The starting design was an 88-residue minibinder, modelled with the face of its β-sheet against a largely helical patch of a bacterial zinc-binding dehydrogenase. No binding was measured, and all the structures and outcomes described here came from computational prediction.

Target sequence (possibly one domain of the enzyme): FMIDPGHEAANPLQPGPHRPVPLAGKRVLVNGAAGGAGHFAMQLAKWQGAEVIAVAAGRHEAFLRQLGADSVIDYTTAAVEETVRDLDLVIDAP

Starting binder: SHFYELPYDDKIVEEKDLVENAKEIVKKYLGEENLKKMKIKIALEDPKYPGAYADISFFTDKELLMIGYRYEGEKEWRLDSIYLFKKN

This is the structural model for those sequences.
Amino acid sequence: FMIDPGHEAANPLQPGPHRPVPLAGKRVLVNGAAGGAGHFAMQLAKWQGAEVIAVAAGRHEAFLRQLGADSVIDYTTAAVEETVRDLDLVIDAP
Amino acid sequence: SHFYELPYDDKIVEEKDLVENAKEIVKKYLGEENLKKMKIKIALEDPKYPGAYADISFFTDKELLMIGYRYEGEKEWRLDSIYLFKKN
Repeated sequence: FMIDPGHEAANPLQPGPHRPVPLAGKRVLVNGAAGGAGHFAMQLAKWQGAEVIAVAAGRHEAFLRQLGADSVIDYTTAAVEETVRDLDLVIDAP
Repeated sequence: SHFYELPYDDKIVEEKDLVENAKEIVKKYLGEENLKKMKIKIALEDPKYPGAYADISFFTDKELLMIGYRYEGEKEWRLDSIYLFKKN
């Protein structure tokens, strides 16, 4: 997955050197946010200043909010594309 | 900036000891003085759900250390991951 507030992307979970990308004021959706890589990507995005919209099964909502999610969408009960607008970045972390 | 996947030995930790275990990991990799400067964020999933996860994260504006645990039953958690992100 990638976080890209501009035209170039970096994978913050790949080991090694890379540039941090500030996300202040950006709306970032994390698909698969409760998965192994997803919750780390969400925390990194939040630490970089993003508004984080987490997509996961609803049982994970309290956990994801504790980690800093600003909103949580339960994909088992809602169509994600009908729920969110004006995203700056989508992180797909299956 | 740098991203590191840090090594760890296989370990099961009682729920009451999770925060102390996480602090010992921070001391090991970043030192006690760094630990004293960091904010702590704790998130535990309800263990009645399959695959429940716990994350204890430590951060400043320049470092983020995320420590993950997976529920093993009977209030025990298995250390699952240690990730460190540093800004230059």

Binder strand 3 and the loop after it lay against target H60, F63, Q66 and L67. Strands 4 to 6 covered target H39, F40, Q43, L44 and W47, while the binder's N-terminus ran along target P12 to H18. Each trial was compared with the parent sequence, meaning the best design up to that point.

Trial 1 introduced Y53->F and Y83->E, and the binder was predicted to be neither tighter nor weaker. Binder F53 still rested on target H39 and F63, suggesting that the tyrosine hydroxyl was dispensable. Binder E83 still reached target F40 despite having no ring. Neither change was kept.

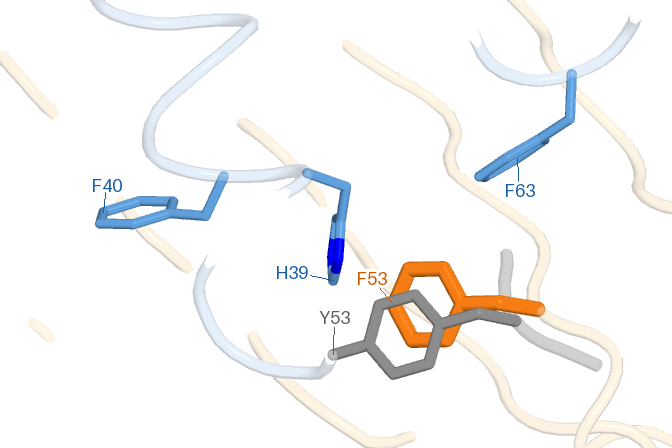
Y53->F beside target H39, F40 and F63, with the old side chain in gray, the new one in orange and target residues in blue. These views use one predicted model apiece and draw its polar contacts as dashes; only those that persist from model to model count as bonds in the text.

Trial 2 concerned K41->A, and predicted binding worsened. The binder's lysine had lain against target L67, whereas alanine made no lasting contact and the binder shifted. The hydrocarbon stem of a long side chain probably helped cover that leucine, so K41 stayed.

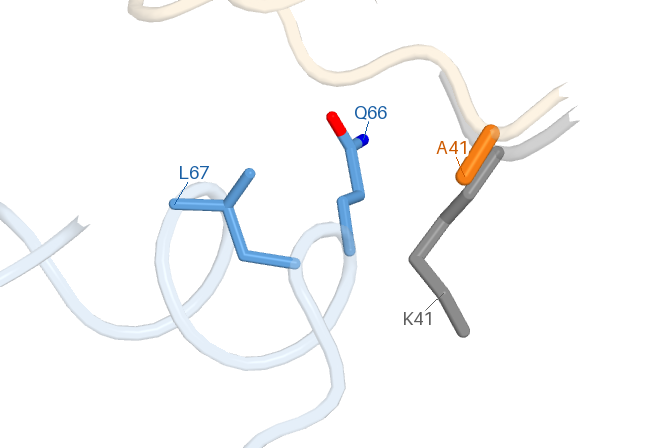
K41->A near target Q66 and L67.

For S1->Q in trial 3, the binding outlook was likely neutral. The binder's first residue gave up a backbone hydrogen bond with target H18 for contact with P20 and a hydrogen bond to Q48. The exchange appeared even and was not adopted.

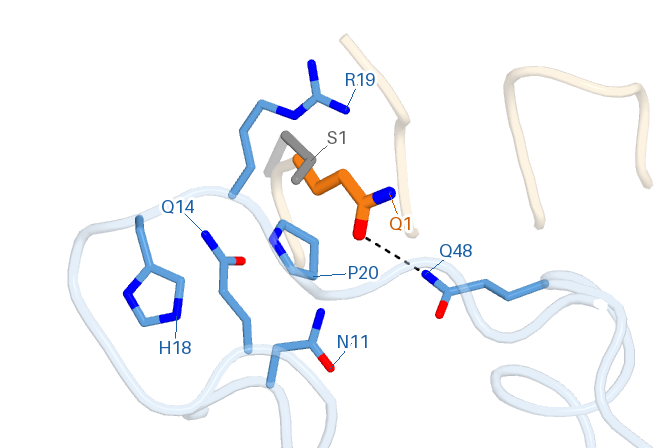
S1->Q among target H18, P20 and Q48.

Once trial 4 brought in F3->Y, D55->G, S57->D and L64->A, the binder was predicted to be weaker. The pose moved, and binder Y3 left the target's P12 to G16 loop for H18 and F40. Binder G55 lost the hydrogen bond to target Q43, and A64 kept target W47 but lost L44. New bonding from binder D57 to target H39 apparently did not compensate. No single change could be blamed, and all were dropped.

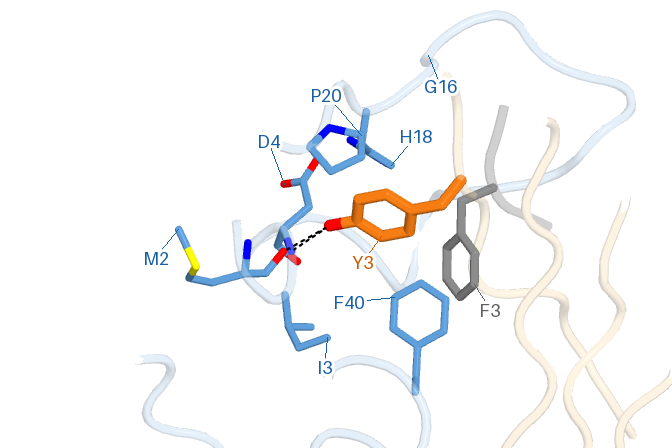
F3->Y with target G16, H18 and F40.

With E45->D in trial 5, predicted binding improved. Aspartate, one methylene shorter, kept the hydrogen bond to target H60 and the contact with F63. Nearby, binder D55 gained a hydrogen bond to target H39, and binder Y53 traded target F63 for G36. The shorter acid may have let the sheet settle more favorably against H39. This became the parent sequence.

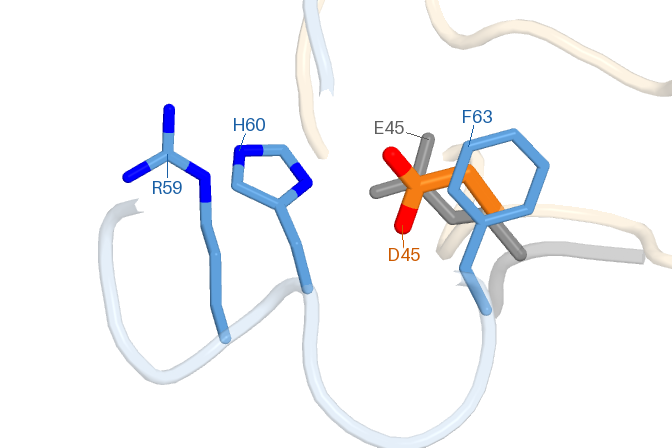
E45->D next to target R59, H60 and F63.

Trial 6 combined Y53->N, D55->R, M66->W and Y83->V, and the predicted outlook was strongly negative. The model could no longer place the binder reliably. In the parent sequence these positions had covered target G36, H39, F40, Q43 and L67. Removing two rings, reversing a charge and adding bulk could each have disturbed that central patch, and the set was discarded.

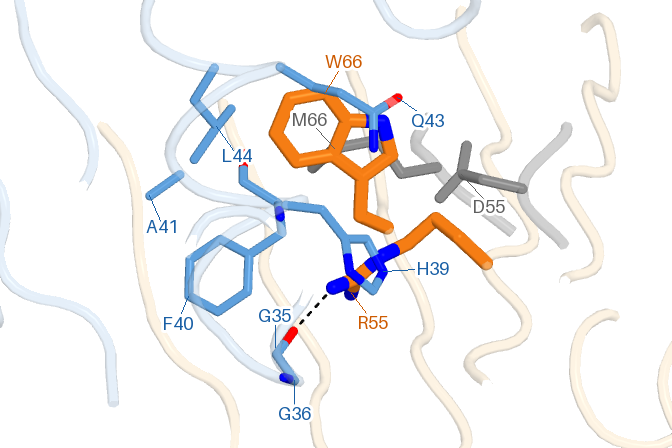
D55->R and M66->W near target H39, F40, Q43 and L44.

After L64->M and Y83->E in trial 7, the binder was modelled as weaker. Binder M64 touched target Q43 and W47, where leucine had touched L44 and W47, and binder M66 picked up target L44. Binder E83 stayed on target F40. Since Y83->E had been tolerated in trial 1, losing the branched leucine was the likelier cause, though it was not tested alone. Neither change was retained.

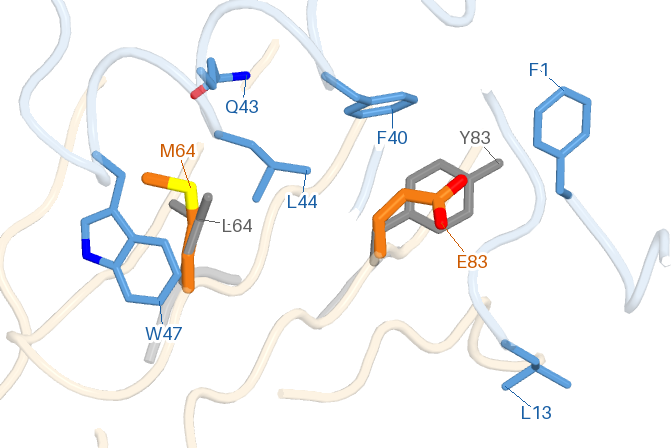
L64->M and Y83->E with target F40, Q43, L44 and W47.

Trial 8 tested the binder change L44->I, and predicted binding held. The leucine had only grazed target F63, while isoleucine made a main-chain hydrogen bond to target Q66, as leucine had in the starting design. Restoring that bond brought no evident gain, and the parent sequence stood.

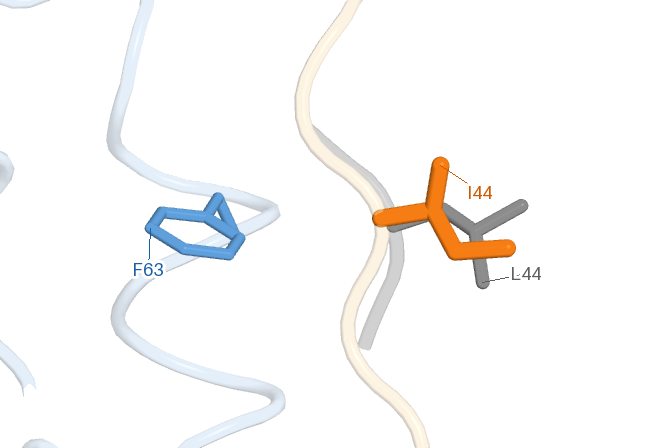
Binder L44->I beside target F63.

For E5->D and K41->R in trial 9, the binding outlook was likely positive. Binder position 5 had no persistent target contact in either form. Binder R41 lay on target Q66 and L67, as lysine had, but lacked the hydrogen bond that lysine had by then formed to the L67 backbone. Binder D55 also lost its bond to target H39. The contacts did not explain the gain, and both changes were carried forward.

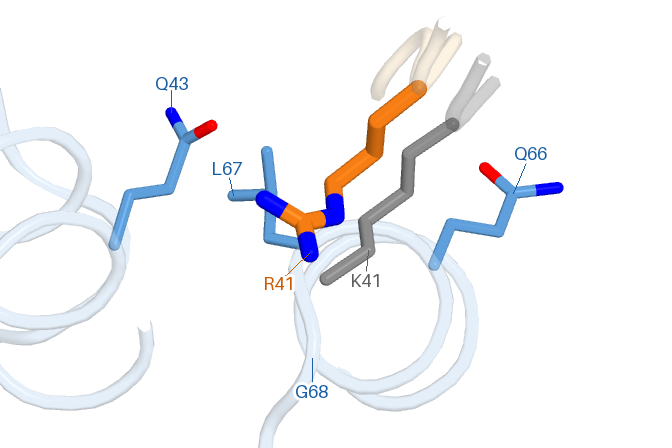
K41->R near target Q66, L67 and G68.

When trial 10 paired L44->I with T60->N, the binder was expected to be no tighter and no weaker. Binder I44 again bonded to target Q66, and N60 kept threonine's hydrogen bond to target W47. Both bonds used the binder's main chain, which may be why the side chains mattered little. Binder D55 regained its bond to target H39, but the pair was not kept.

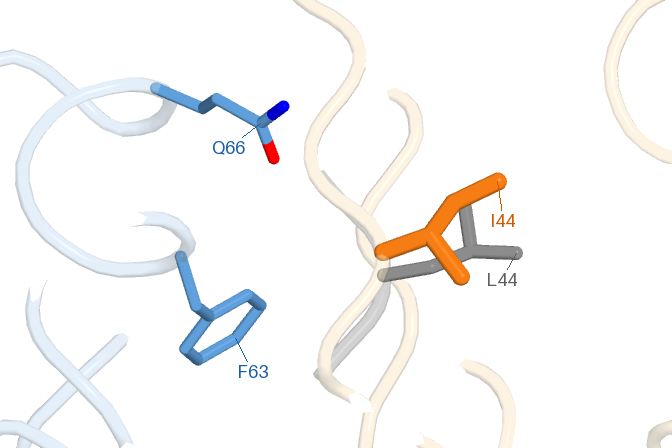
Binder L44->I with target F63 and Q66.

Trial 11 made F3->S, L30->Q, D45->W and E63->F, and predicted binding worsened sharply, leaving no dependable pose. Binder F3 had lain along target A9, N11 and P12, and D45 had bonded to target H60. Binder L30 and E63 had only brushed the target. Losing the ring or the acid was a plausible cause, as was putting a polar residue into the binder's helix at L30. All four were dropped.

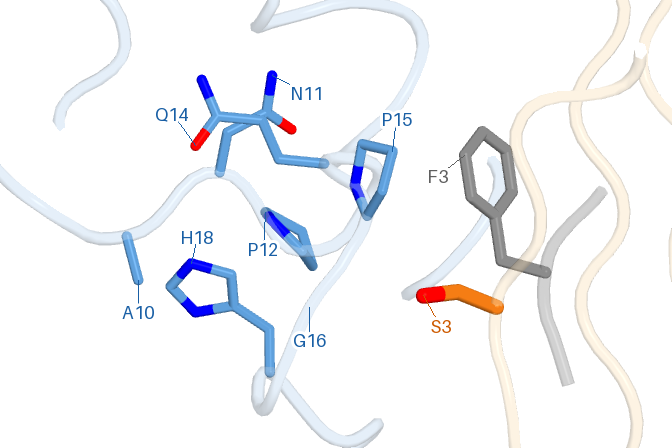
F3->S by target A10, N11 and P12.

For L44->I, G51->L, T60->N and R70->K in trial 12, the predicted outlook was positive. Binder I44, N60 and D55 formed the same hydrogen bonds as in trial 10, and positions 51 and 70 had no stable target contact before or after. Because the changes at 44 and 60 had been neutral on the same parent sequence, the gain seemed to need one or both of the others, perhaps through an effect on the binder's own shape. All four entered the parent sequence.

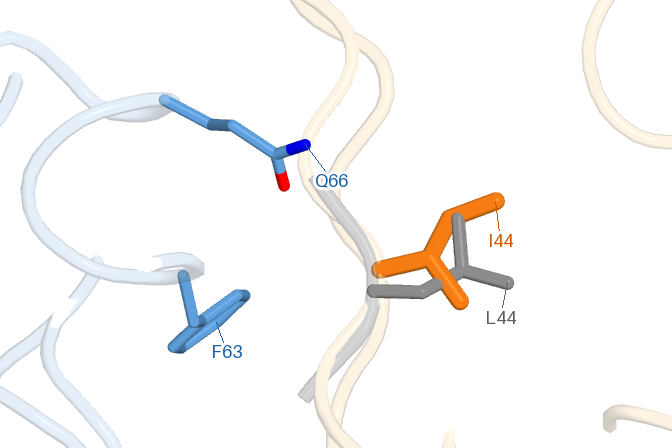
Binder L44->I alongside target F63 and Q66.

Once R41->N, D61->N, L64->Y and K86->L were introduced in trial 13, the binder was predicted to be much weaker. Binder N41 kept a hydrogen bond that arginine had been making to the target Q66 backbone, but no longer lay against Q66 and L67. Binder Y64 bonded to target Q43 and left L44, and binder F59 lost target W47. Binder N61 remained peripheral, while L86 reached target F1. The lost nonpolar cover probably outweighed the new contacts, and none of the changes was kept.

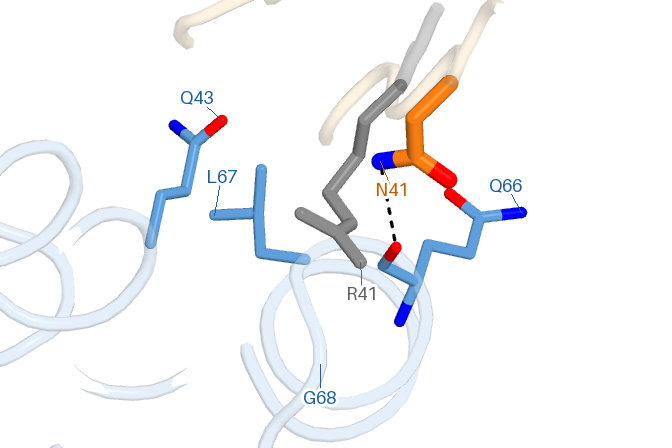
R41->N near target Q43, Q66 and L67.

In trial 14, with Y29->E and L64->Q, modelled binding worsened greatly. Binder Q64 touched target W47 but not L44, and E29 lost tyrosine's faint contact with the target's N-terminus. The binder shifted, and its H2 and Y4 let go of target E8. A polar amide likely suited the hydrophobic patch poorly, though the new charge in the binder's helix could also have contributed. The pair was rejected.

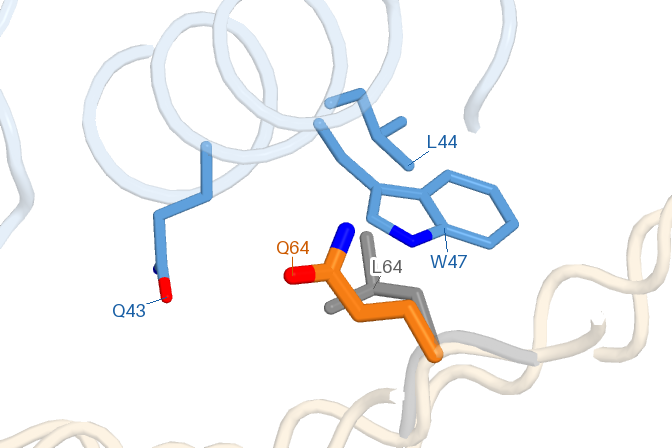
L64->Q with target Q43, L44 and W47, the old binder laid onto the new pose.

For A43->W in trial 15, the predicted binding outlook was strongly negative. The binder's alanine had nestled against target F63, Q66 and L67, and with tryptophan no credible pose was found. As the only change, it suggested that this spot had no room for a large ring. A43 stayed.

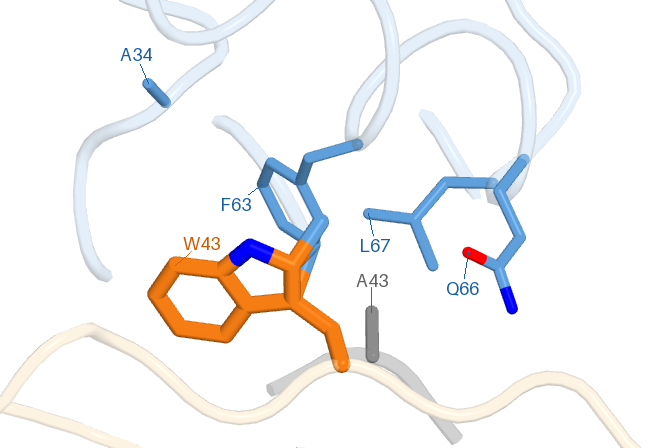
A43->W among target F63, Q66 and L67.

With Y4->K, D45->S, E63->V and N88->L in trial 16, the binder was computed to be far weaker. Binder K4 lost tyrosine's contacts with target H7 and E8, S45 lost the hydrogen bond to target H60, and V63 lost a main-chain bond to target W47. Binder position 88 stayed clear of the target. The pose shifted, plausibly because several anchors went at once, and the changes were discarded.

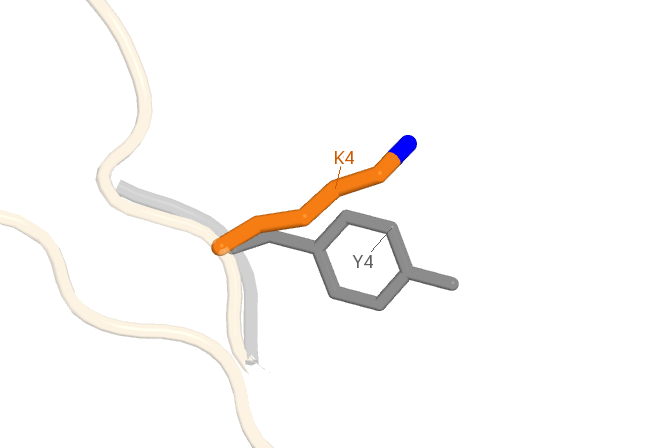
Y4->K, with the old binder laid onto the new pose and no target residue near enough to draw.

Trial 17 tested Y29->F, and predicted binding held. The binder's tyrosine had only skimmed target F1, M2 and D4, and phenylalanine made no regular contact. The hydroxyl seemed to add little, and the parent sequence was left unchanged.

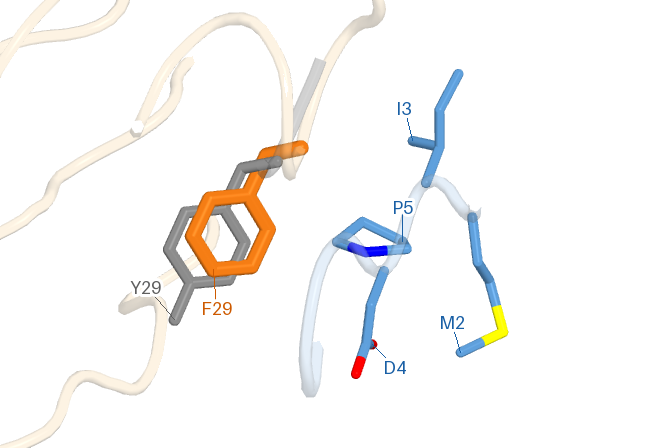
Y29->F near target M2, I3 and D4.

The best design overall came from trial 12 and carried E5->D, K41->R, L44->I, E45->D, G51->L, T60->N and R70->K. It was predicted to bind far better than the starting design, with a confidently modelled interface.

Final binder: SHFYDLPYDDKIVEEKDLVENAKEIVKKYLGEENLKKMKIRIAIDDPKYPLAYADISFFNDKELLMIGYKYEGEKEWRLDSIYLFKKN

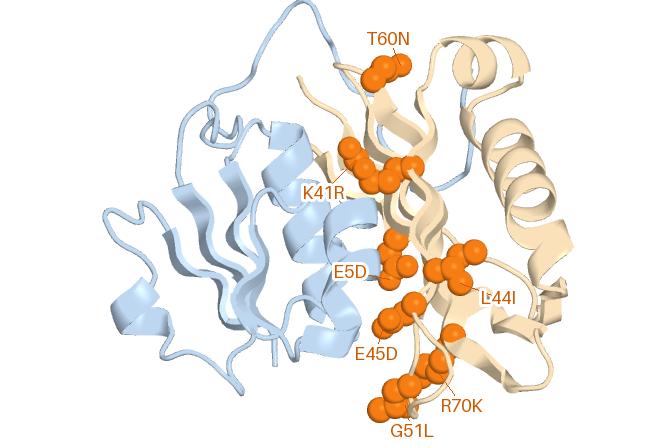
The final complex, with the target in pale blue, the binder in pale orange and side chains that differ from the start as orange spheres.

Around target F63, Q66 and L67, the predictions favored a small side chain at binder 43 and a long, basic one at 41. Target H60 was best met by a short acid at binder 45. At target L44 and W47 they favored leucine at binder 64, flanked by F59 and F85. Every variant that replaced this leucine lost its contact with target L44 and fared worse, although each also carried other changes.

The favored designs also kept binder D55 and S57 as hydrogen-bond partners for target Q43, a ring at 53 against target H39, M66 on target F40, and H2 and Y4 by target E8. Binder positions 1, 29, 44, 60 and 83 tolerated the replacements seen in the neutral trials. The predictions argued most directly against bulk at binder 43 and truncation at 41, and less directly against giving up the acids at 45 and 55 or trading nonpolar cover for an extra hydrogen bond.